The starting design was a 90-residue minibinder that laid two helices against a SMI1/KNR4 family (SUKH-1) protein from Chitinophagaceae, or possibly one domain of it. All structures and outcomes here were predicted by computer, and none was measured.

Target sequence: MKSYLEKLAKNFTPSIPATHDGIAEAERHFNISFPTDYKEFLLFTNGLEGEVDDGYLVLWSAKELIELNTTYHVTEFIEQIIIFGSDGAEEAFAFDISGTQPSIVKLPFIGMGYIPNEKLADTFEAFLLQKI

Starting binder sequence: MKRKKITIEVNGKEYKIYVEEDDDEDEDDFKDLAEELGESVDRYVDKIEEIFKSEEDQKKEPFQIPILILVFQDTIKRKQRRRRRRRRKQ

The two are predicted to dock like this:
């Protein structure tokens, strides 16, 4: 088990793991291949929610990726962004897929595409380690 | 379970956000939470009105209001669960 997942398990109770098919369905929907570390996270726990030092963390399940990016009309406001979680309130966490490798950004749900994104990390693992 | 209504106004139109008070929730805790969210709603309504001033941008405004409603409903439900969990750990 990767060391960052061991640290995660100490701070959060894992849910039922995602299936490989569930992850593949999300990858087909977005027409991309998710980062390996993010897929390993989903295979460890299919989403997660809880308190963190500087607030709250919500990470969506593989099915919620499809449903909520559709519900929030993300592609109507901004290109090359896939939201995967939130702070439990008004701020979303997302993959920015505009570069050669996906990076992690923060953006508001309200005003999406009109307010500049904030880069948080180069990888999902680095982002998680910042939060836990 | 009680259902509360928060009324918001965006560019002269009224919208209603419905939130539910949990049966286990202290009435004062729910009032504090609703007031906090109402103040946040006011700030975001101001942002929406500023962002979507032009006629072209106003075509996208109708998508922003459902998003605002969903975010607030989700936020209050999560904060209610967090307060309930903290009470049980005492």
């Amino acid at each position: 088990m990767k060391s960052y997942l061991e640290k995660l398990a100490k701070n959060f109770t894992p849910s039922i793991p995602a299936t490989h098919d569930g992850i593949a369905e999300a990858e087909r929907h977005f027409n991309i291949s998710f980062p390996t570390d993010y897929k390993e996270f989903l295979l460890f726990t299919n989403g997660l929610e809880g308190e963190v030092d500087d607030g709250y963390l919500v990470l969506w399940s593989a099915k919620e990726l499809i449903e909520l990016n559709t519900t929030y009309h993300v592609t109507e406001f901004i290109e090359q962004i896939i939201i995967f979680g939130s702070d439990g309130a008004e701020e979303a966490f997302a993959f920015d897929i505009s570069g050669t490798q996906p990076s992690i950004v923060k953006l508001p749900f309200i005003g999406m595409g009109y307010i500049p994104n904030e880069k948080l990390a180069d990888t999902f693992e680095a982002f998680l380690l910042q939060k836990i | 379970m009680k259902r509360k209504k928060i009324t918001i106004e965006v560019n002269g139109k009224e919208y209603k956000i419905y939130v539910e008070e949990d049966d286990d929730e202290d009435e004062d805790d729910f009032k504090d939470l609703a007031e906090e969210l109402g103040e946040s709603v006011d700030r975001y309504v101001d942002k929406i009105e500023e962002i979507f001033k032009s006629e072209e941008d106003q075509k996208k405004e109708p998508f922003q209001i459902p998003i605002l409603i969903l975010v607030f409903q989700d936020t209050i439900k999560r904060k209610q669960r967090r307060r309930r969990r903290r009470r049980r750990k005492q």

The binder's first helix rested Tyr44 and Ile48 on the target's Ile110, and Ile51 and Phe52 on its Tyr114. The second helix set Phe63, Ile67, Leu68 and Val71 across a largely nonpolar surface formed by the target's Tyr72, His73, Phe77, Phe109 and Ile110. Further along, the binder's Arg78 and Arg81 formed salt bridges with the target's Glu49, and its Arg82 and Arg86 with Glu51.

Each candidate edited the binder in the best design so far and was compared with that design.

## Candidate 1

Ile67Met + Arg78His + Arg82Tyr was predicted to be harmful. Met67 kept the aromatic neighbours of the isoleucine it replaced. The two arginines, however, had formed salt bridges with the target's Glu49 and Glu51, and their replacements offered only hydrogen bonds. Losing positive charge beside these acids probably mattered, and the starting design stayed.

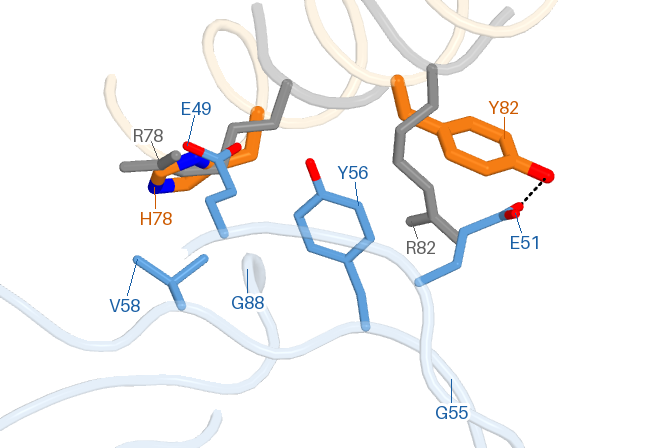
Arg78His and Arg82Tyr near the target's Glu49, Glu51 and Tyr56, with old side chains gray, new ones orange and target residues blue. In every panel, a dashed line is a polar contact in that particular model; the text counts only contacts that most of the models share.

## Candidate 2

Phe52Val + Val71Leu was predicted to be very harmful. The binder's Phe52 had touched the target's Tyr114, while its Val71 lay among the target's Tyr72, Glu90 and Phe109. The candidate could not be placed reliably, so its new contacts were unknown. Valine may have been too short at one site, or leucine too bulky at the other.

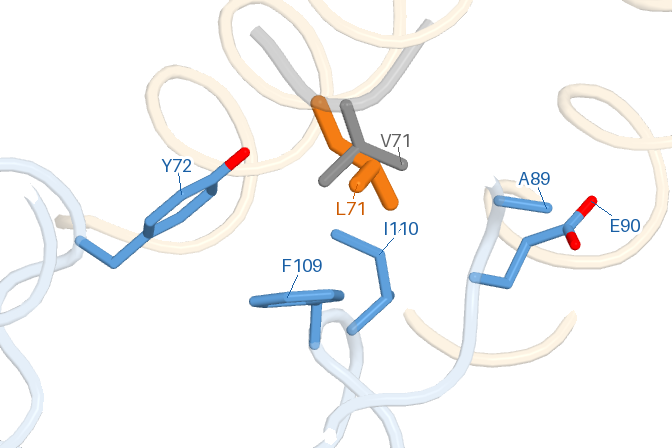
Val71Leu beside the target's Tyr72, Glu90, Phe109 and Ile110.

## Candidate 3

Phe63Ile + Arg85Lys was predicted to be helpful and was carried forward. Ile63 met the target's His73 and Phe77 just as phenylalanine had, so those contacts needed no aromatic ring. Lys85 gave up arginine's hydrogen bond to the target's Tyr56, and the binder's Arg86 lost its salt bridge. These contacts did not explain the gain.

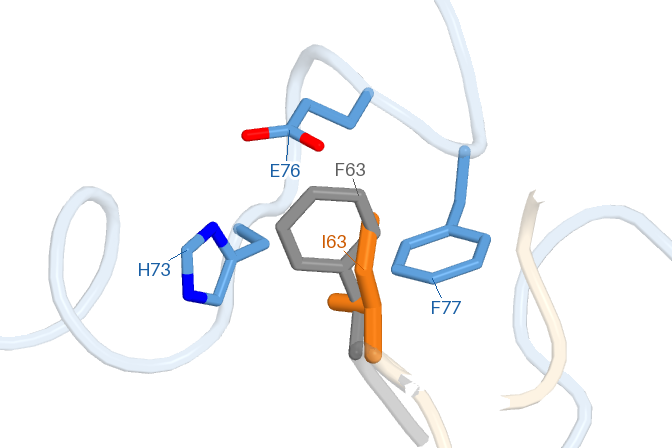
Phe63Ile beside the target's His73, Glu76 and Phe77.

## Candidate 4

Leu68Lys + Arg81His was predicted to do great harm. No dependable binding arrangement emerged. The first edit put a charge where leucine had covered the target's nonpolar Ile110, and the second replaced a salt-bridge partner of the target's Glu49 with a shorter, mostly neutral residue. Either could have been responsible.

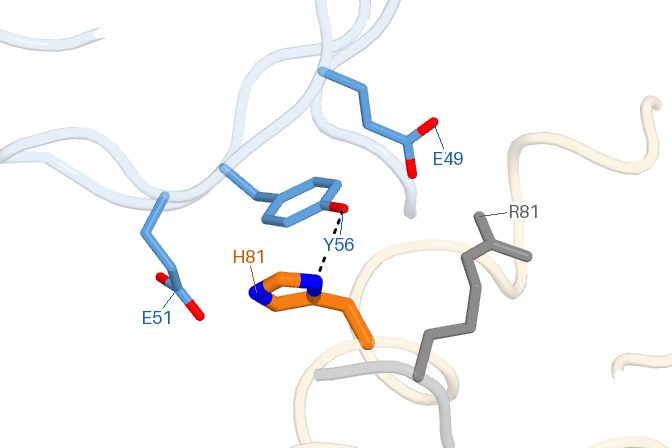
Arg81His near the target's Glu49, Glu51 and Tyr56.

## Candidate 5

For Ile51Met + Leu68Trp, the predicted effect was strongly harmful. Met51 retained the target's Tyr114 and also reached Gly111, while Trp68 still touched Ile110. But the binder's Gln64 lost its hydrogen bond to the Gly111 backbone, and its Val71 lost contact with the target's Glu90 and Ile110. The large indole ring may have disturbed the fit of its helical neighbours.

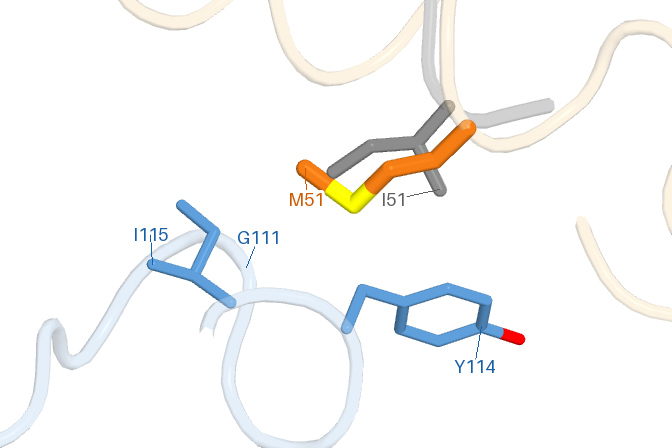
Ile51Met beside the target's Gly111, Tyr114 and Ile115.

## Candidate 6

Leu68Ile + Arg82His was predicted to be highly harmful. Ile68 stayed against the target's Ile110, although the binder's Phe72, which had been touching the target's Glu90 and Ile110, lost both. His82 exchanged the salt bridge with the target's Glu51 for a hydrogen bond and no longer reached Tyr56. Lost charge, isoleucine's different branching, or both could account for the result.

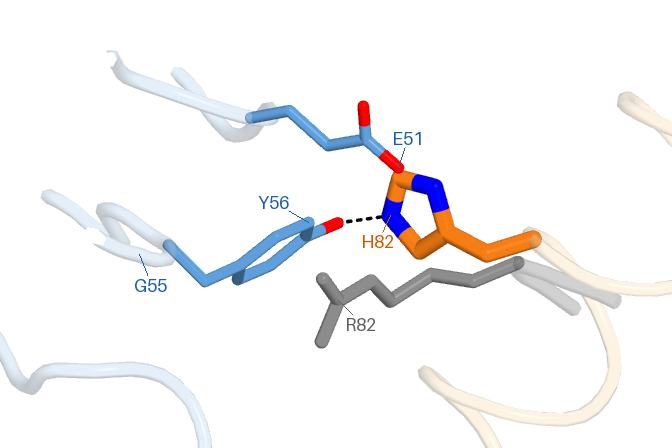
Arg82His near the target's Glu51, Gly55 and Tyr56.

## Candidate 7

Ile48Thr + Arg78Gln was predicted to be severely harmful. The smaller, more polar Thr48 only grazed the target's Ile110. Gln78 hydrogen-bonded to the backbone of the target's Asp87 and Gly88, but lost arginine's salt bridge to Glu49 and its contact with Val58. The new bonds apparently could not make up for losses on both helices.

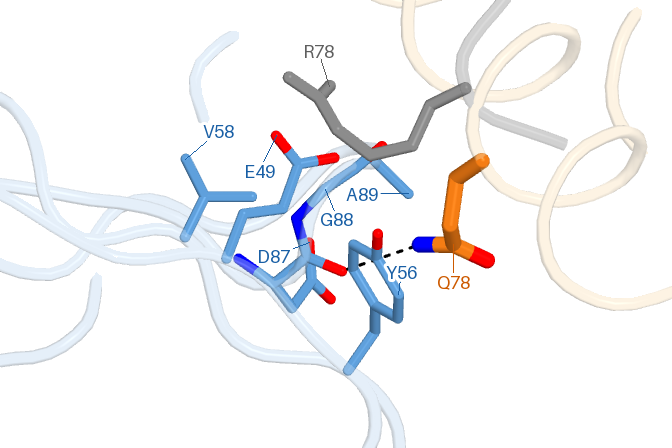
Arg78Gln among the target's Glu49, Tyr56, Val58, Asp87 and Gly88.

## Candidate 8

The prediction for Ser40Arg + Lys60Val was very harmful. Arg40 formed a salt bridge with the target's Glu90, which serine had only brushed. Val60 kept contact with the target's Phe77 but could not supply lysine's hydrogen bond to the Glu76 backbone. That loss, or valine's poor helix-forming tendency, may have contributed. An added salt bridge did not ensure a better design.

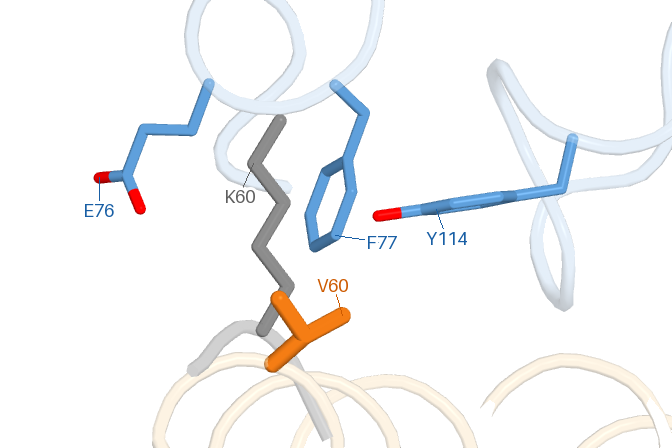
Lys60Val near the target's Glu76, Phe77 and Tyr114.

## Candidate 9

Lys47Gln + Leu68Gln was predicted to be seriously harmful, leaving the binder's placement uncertain. Lysine had lain against the target's Ile115, and leucine against Ile110. A polar amide at position 68 would plausibly suit that hydrocarbon surface poorly, though the edit at 47 could have shared the blame.

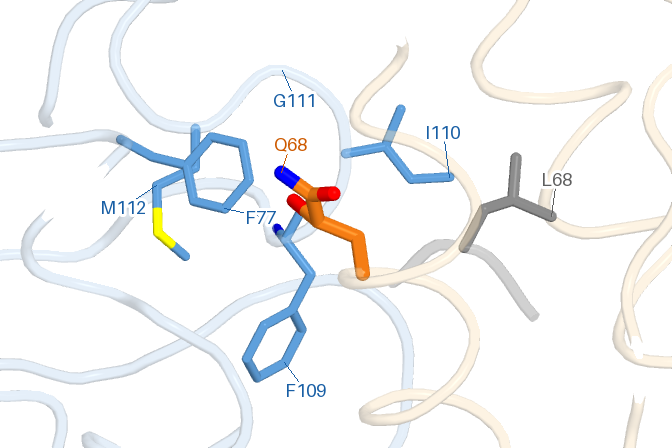
Leu68Gln near the target's Phe77, Phe109, Ile110 and Gly111.

## Candidate 10

With Phe72His + Arg86Asn, the predicted harm was large. The binder's Phe72 had covered the target's Glu90 and Ile110, whereas its Arg86 had hardly met Glu51. That made the more polar ring at 72 the likelier cause, but no trustworthy structure of the complex was available to check this.

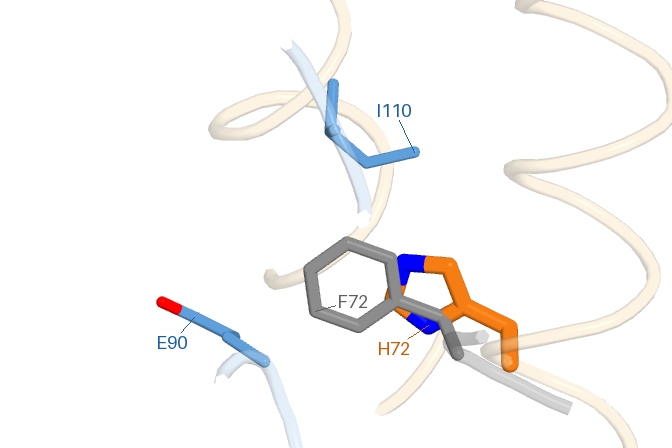
Phe72His beside the target's Glu90 and Ile110.

## Candidate 11

Tyr44Thr + Ile67Ser was predicted to be harmful. Thr44 kept the target's Ile110 but lost Glu90. Ser67 touched the target's Phe77 instead of Tyr72 and His73, and the binder shifted, with its Ile48 moving from the target's Ile110 to Tyr114. A small polar residue at 67 may have been unable to hold the helix against the aromatic surface.

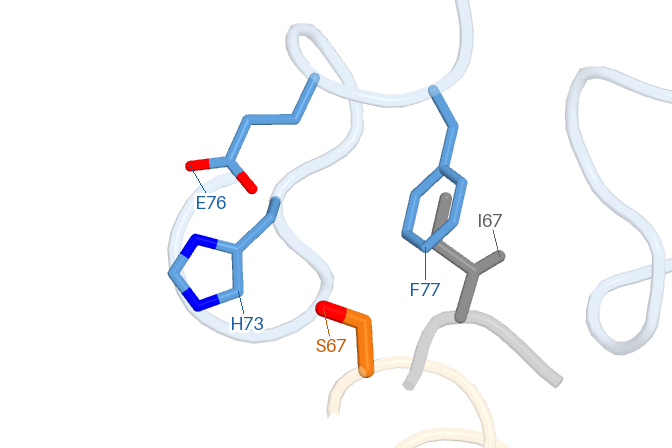
Ile67Ser near the target's His73, Glu76 and Phe77, with the old binder laid onto the new pose.

## Candidate 12

Ile48Asp + Leu68Phe was predicted to be extremely harmful. Both original side chains had rested on the target's Ile110, and the candidate found no convincing position. Aspartate would bring a charge that is costly to bury there, while phenylalanine might crowd the space leucine had filled.

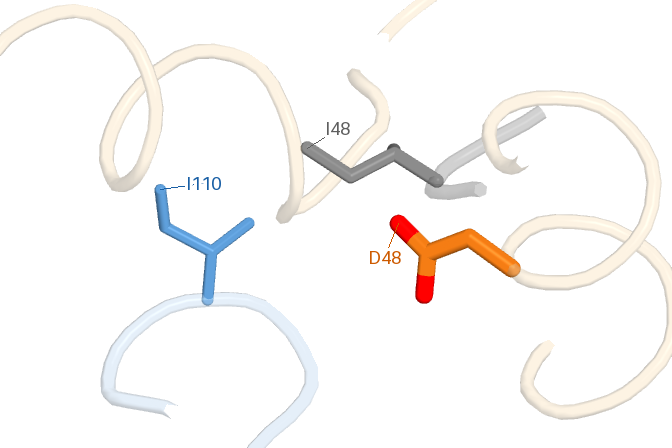
Ile48Asp beside the target's Ile110, with the candidate laid onto the earlier design's pose.

## Candidate 13

Ile51Leu + Thr75Glu was predicted to be harmless, making little difference either way, and was not kept. Leu51 touched the target's Ile115 in place of Tyr114. Glu75 preserved threonine's contact with the target's Ala89 but brought a like charge close to Glu90. Both positions seemed to have some latitude.

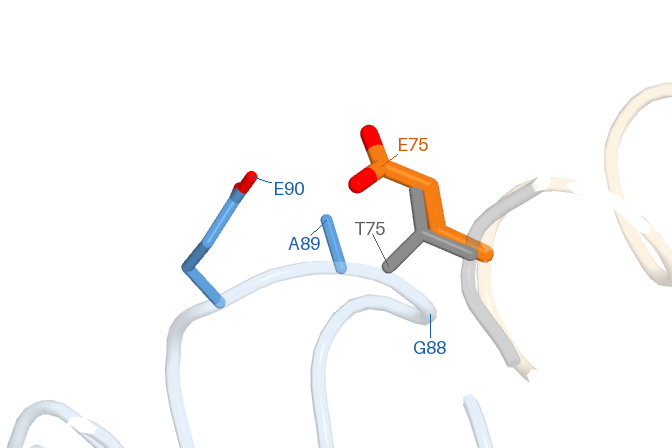
Thr75Glu near the target's Gly88, Ala89 and Glu90.

## Candidate 14

Leu70Met + Arg78Glu came out as very harmful in the prediction. Met70 reached the target's Thr71 and Tyr72, where leucine had only skimmed Thr71. Glu78 retained the target's Tyr56 but lost Val58, Gly88 and the salt bridge to Glu49. Reversing the charge beside an acid was the probable cause, in line with the histidine and glutamine tried there.

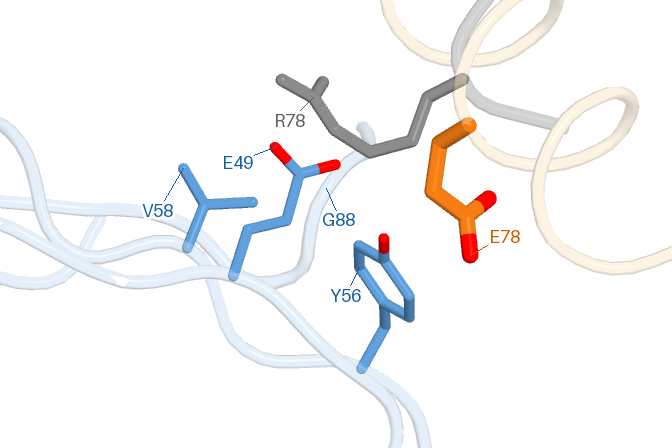
Arg78Glu among the target's Glu49, Tyr56, Val58 and Gly88.

## Candidate 15

Tyr44Ser + Lys47Arg was predicted to be helpful, and this became the best design so far. Ser44 still touched the target's Ile110, though no longer Glu90. Arg47 kept lysine's contact with the target's Ile115 and added a hydrogen bond to the Ile110 backbone, while the binder's Arg86 regained its salt bridge with the target's Glu51. The smaller residue at 44 may have made room for arginine, but neither edit was tested alone.

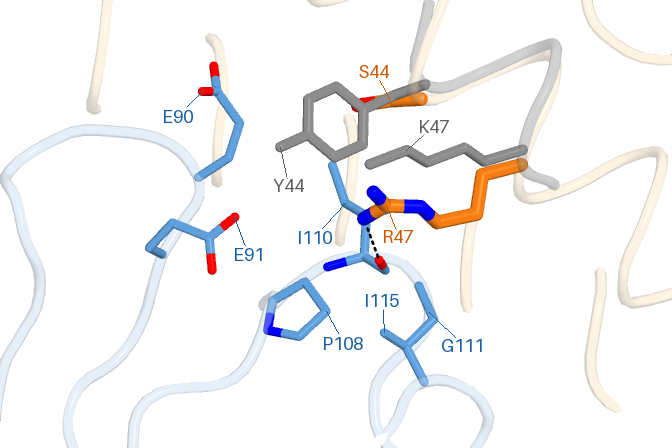
Tyr44Ser and Lys47Arg near the target's Glu90, Ile110 and Ile115.

## Candidate 16

Ile51Leu + Arg86Leu was predicted to be harmless but no improvement, so it was set aside. Leu51 maintained isoleucine's contact with the target's Tyr114. Leu86 lost the salt bridge to the target's Glu51 and found no lasting partner. That bridge, near the binder's end, appeared dispensable.

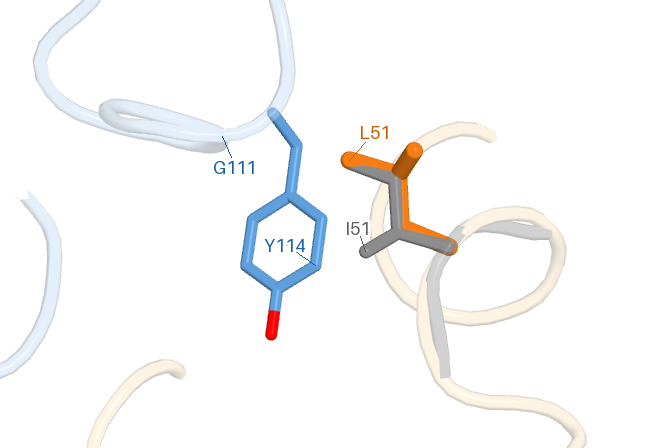
Ile51Leu beside the target's Gly111 and Tyr114.

## Candidate 17

Ala34Met + Gly38Ser + Glu55His was predicted to be helpful and was kept. Positions 34 and 38 lay in the binder's first helix and 55 in the following loop, and none touched the target consistently before or after. Contacts therefore offered no explanation. Replacing glycine might have steadied the helix, or removing a negative charge might have suited the target's acidic surface.

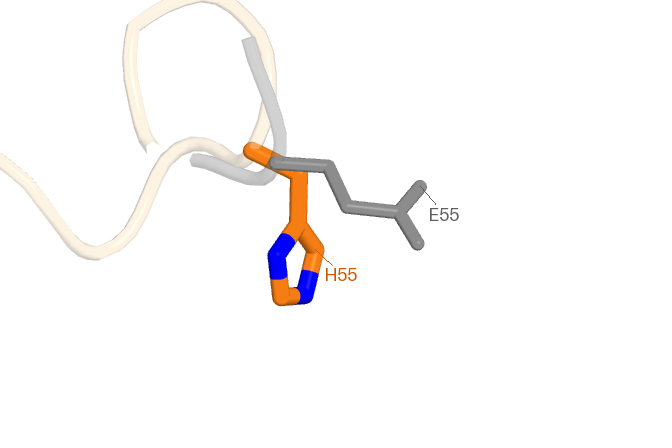
Glu55His, with no target residue close enough to be drawn.

## The final design and what the target favors

Candidate 17 was the best overall, carrying Ala34Met + Gly38Ser + Tyr44Ser + Lys47Arg + Glu55His + Phe63Ile + Arg85Lys. It was predicted to be far better than the start, and its interface was modelled with confidence.

Final binder sequence: MKRKKITIEVNGKEYKIYVEEDDDEDEDDFKDLMEELSESVDRSVDRIEEIFKSHEDQKKEPIQIPILILVFQDTIKRKQRRRRKRRRKQ

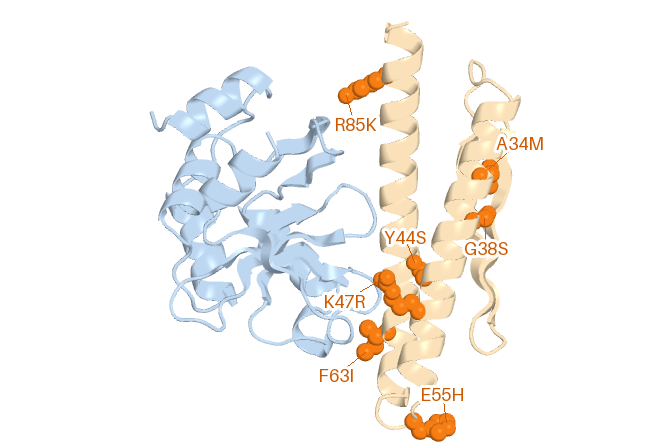
The final complex, with the target pale blue, the binder pale orange and side chains that differ from the start as orange spheres.

Because edits always came in groups, preferences at single positions remained inferences. The predictions favored nonpolar cover around the target's Ile110, supplied by the binder's Ile48, Leu68, Val71 and Phe72. Shape seemed to matter too, since every candidate that replaced Leu68, even with isoleucine, fared much worse. The binder's Ile63 and Ile67 suited the target's Tyr72, His73 and Phe77, while Phe52 and either isoleucine or leucine at 51 suited its Tyr114.

The predictions also favored arginines at binder positions 78, 81 and 82, facing the target's Glu49 and Glu51, with more freedom at 85 and 86. The binder's Arg47, accompanied by a small Ser44, joined Lys60 and Gln64 in hydrogen-bonding to the target's backbone. The changes to avoid, by these predictions, were polar or charged residues at 48, 67, 68 and 72, larger side chains at 68 and 71, and loss of positive charge opposite the two glutamates, above all at 78.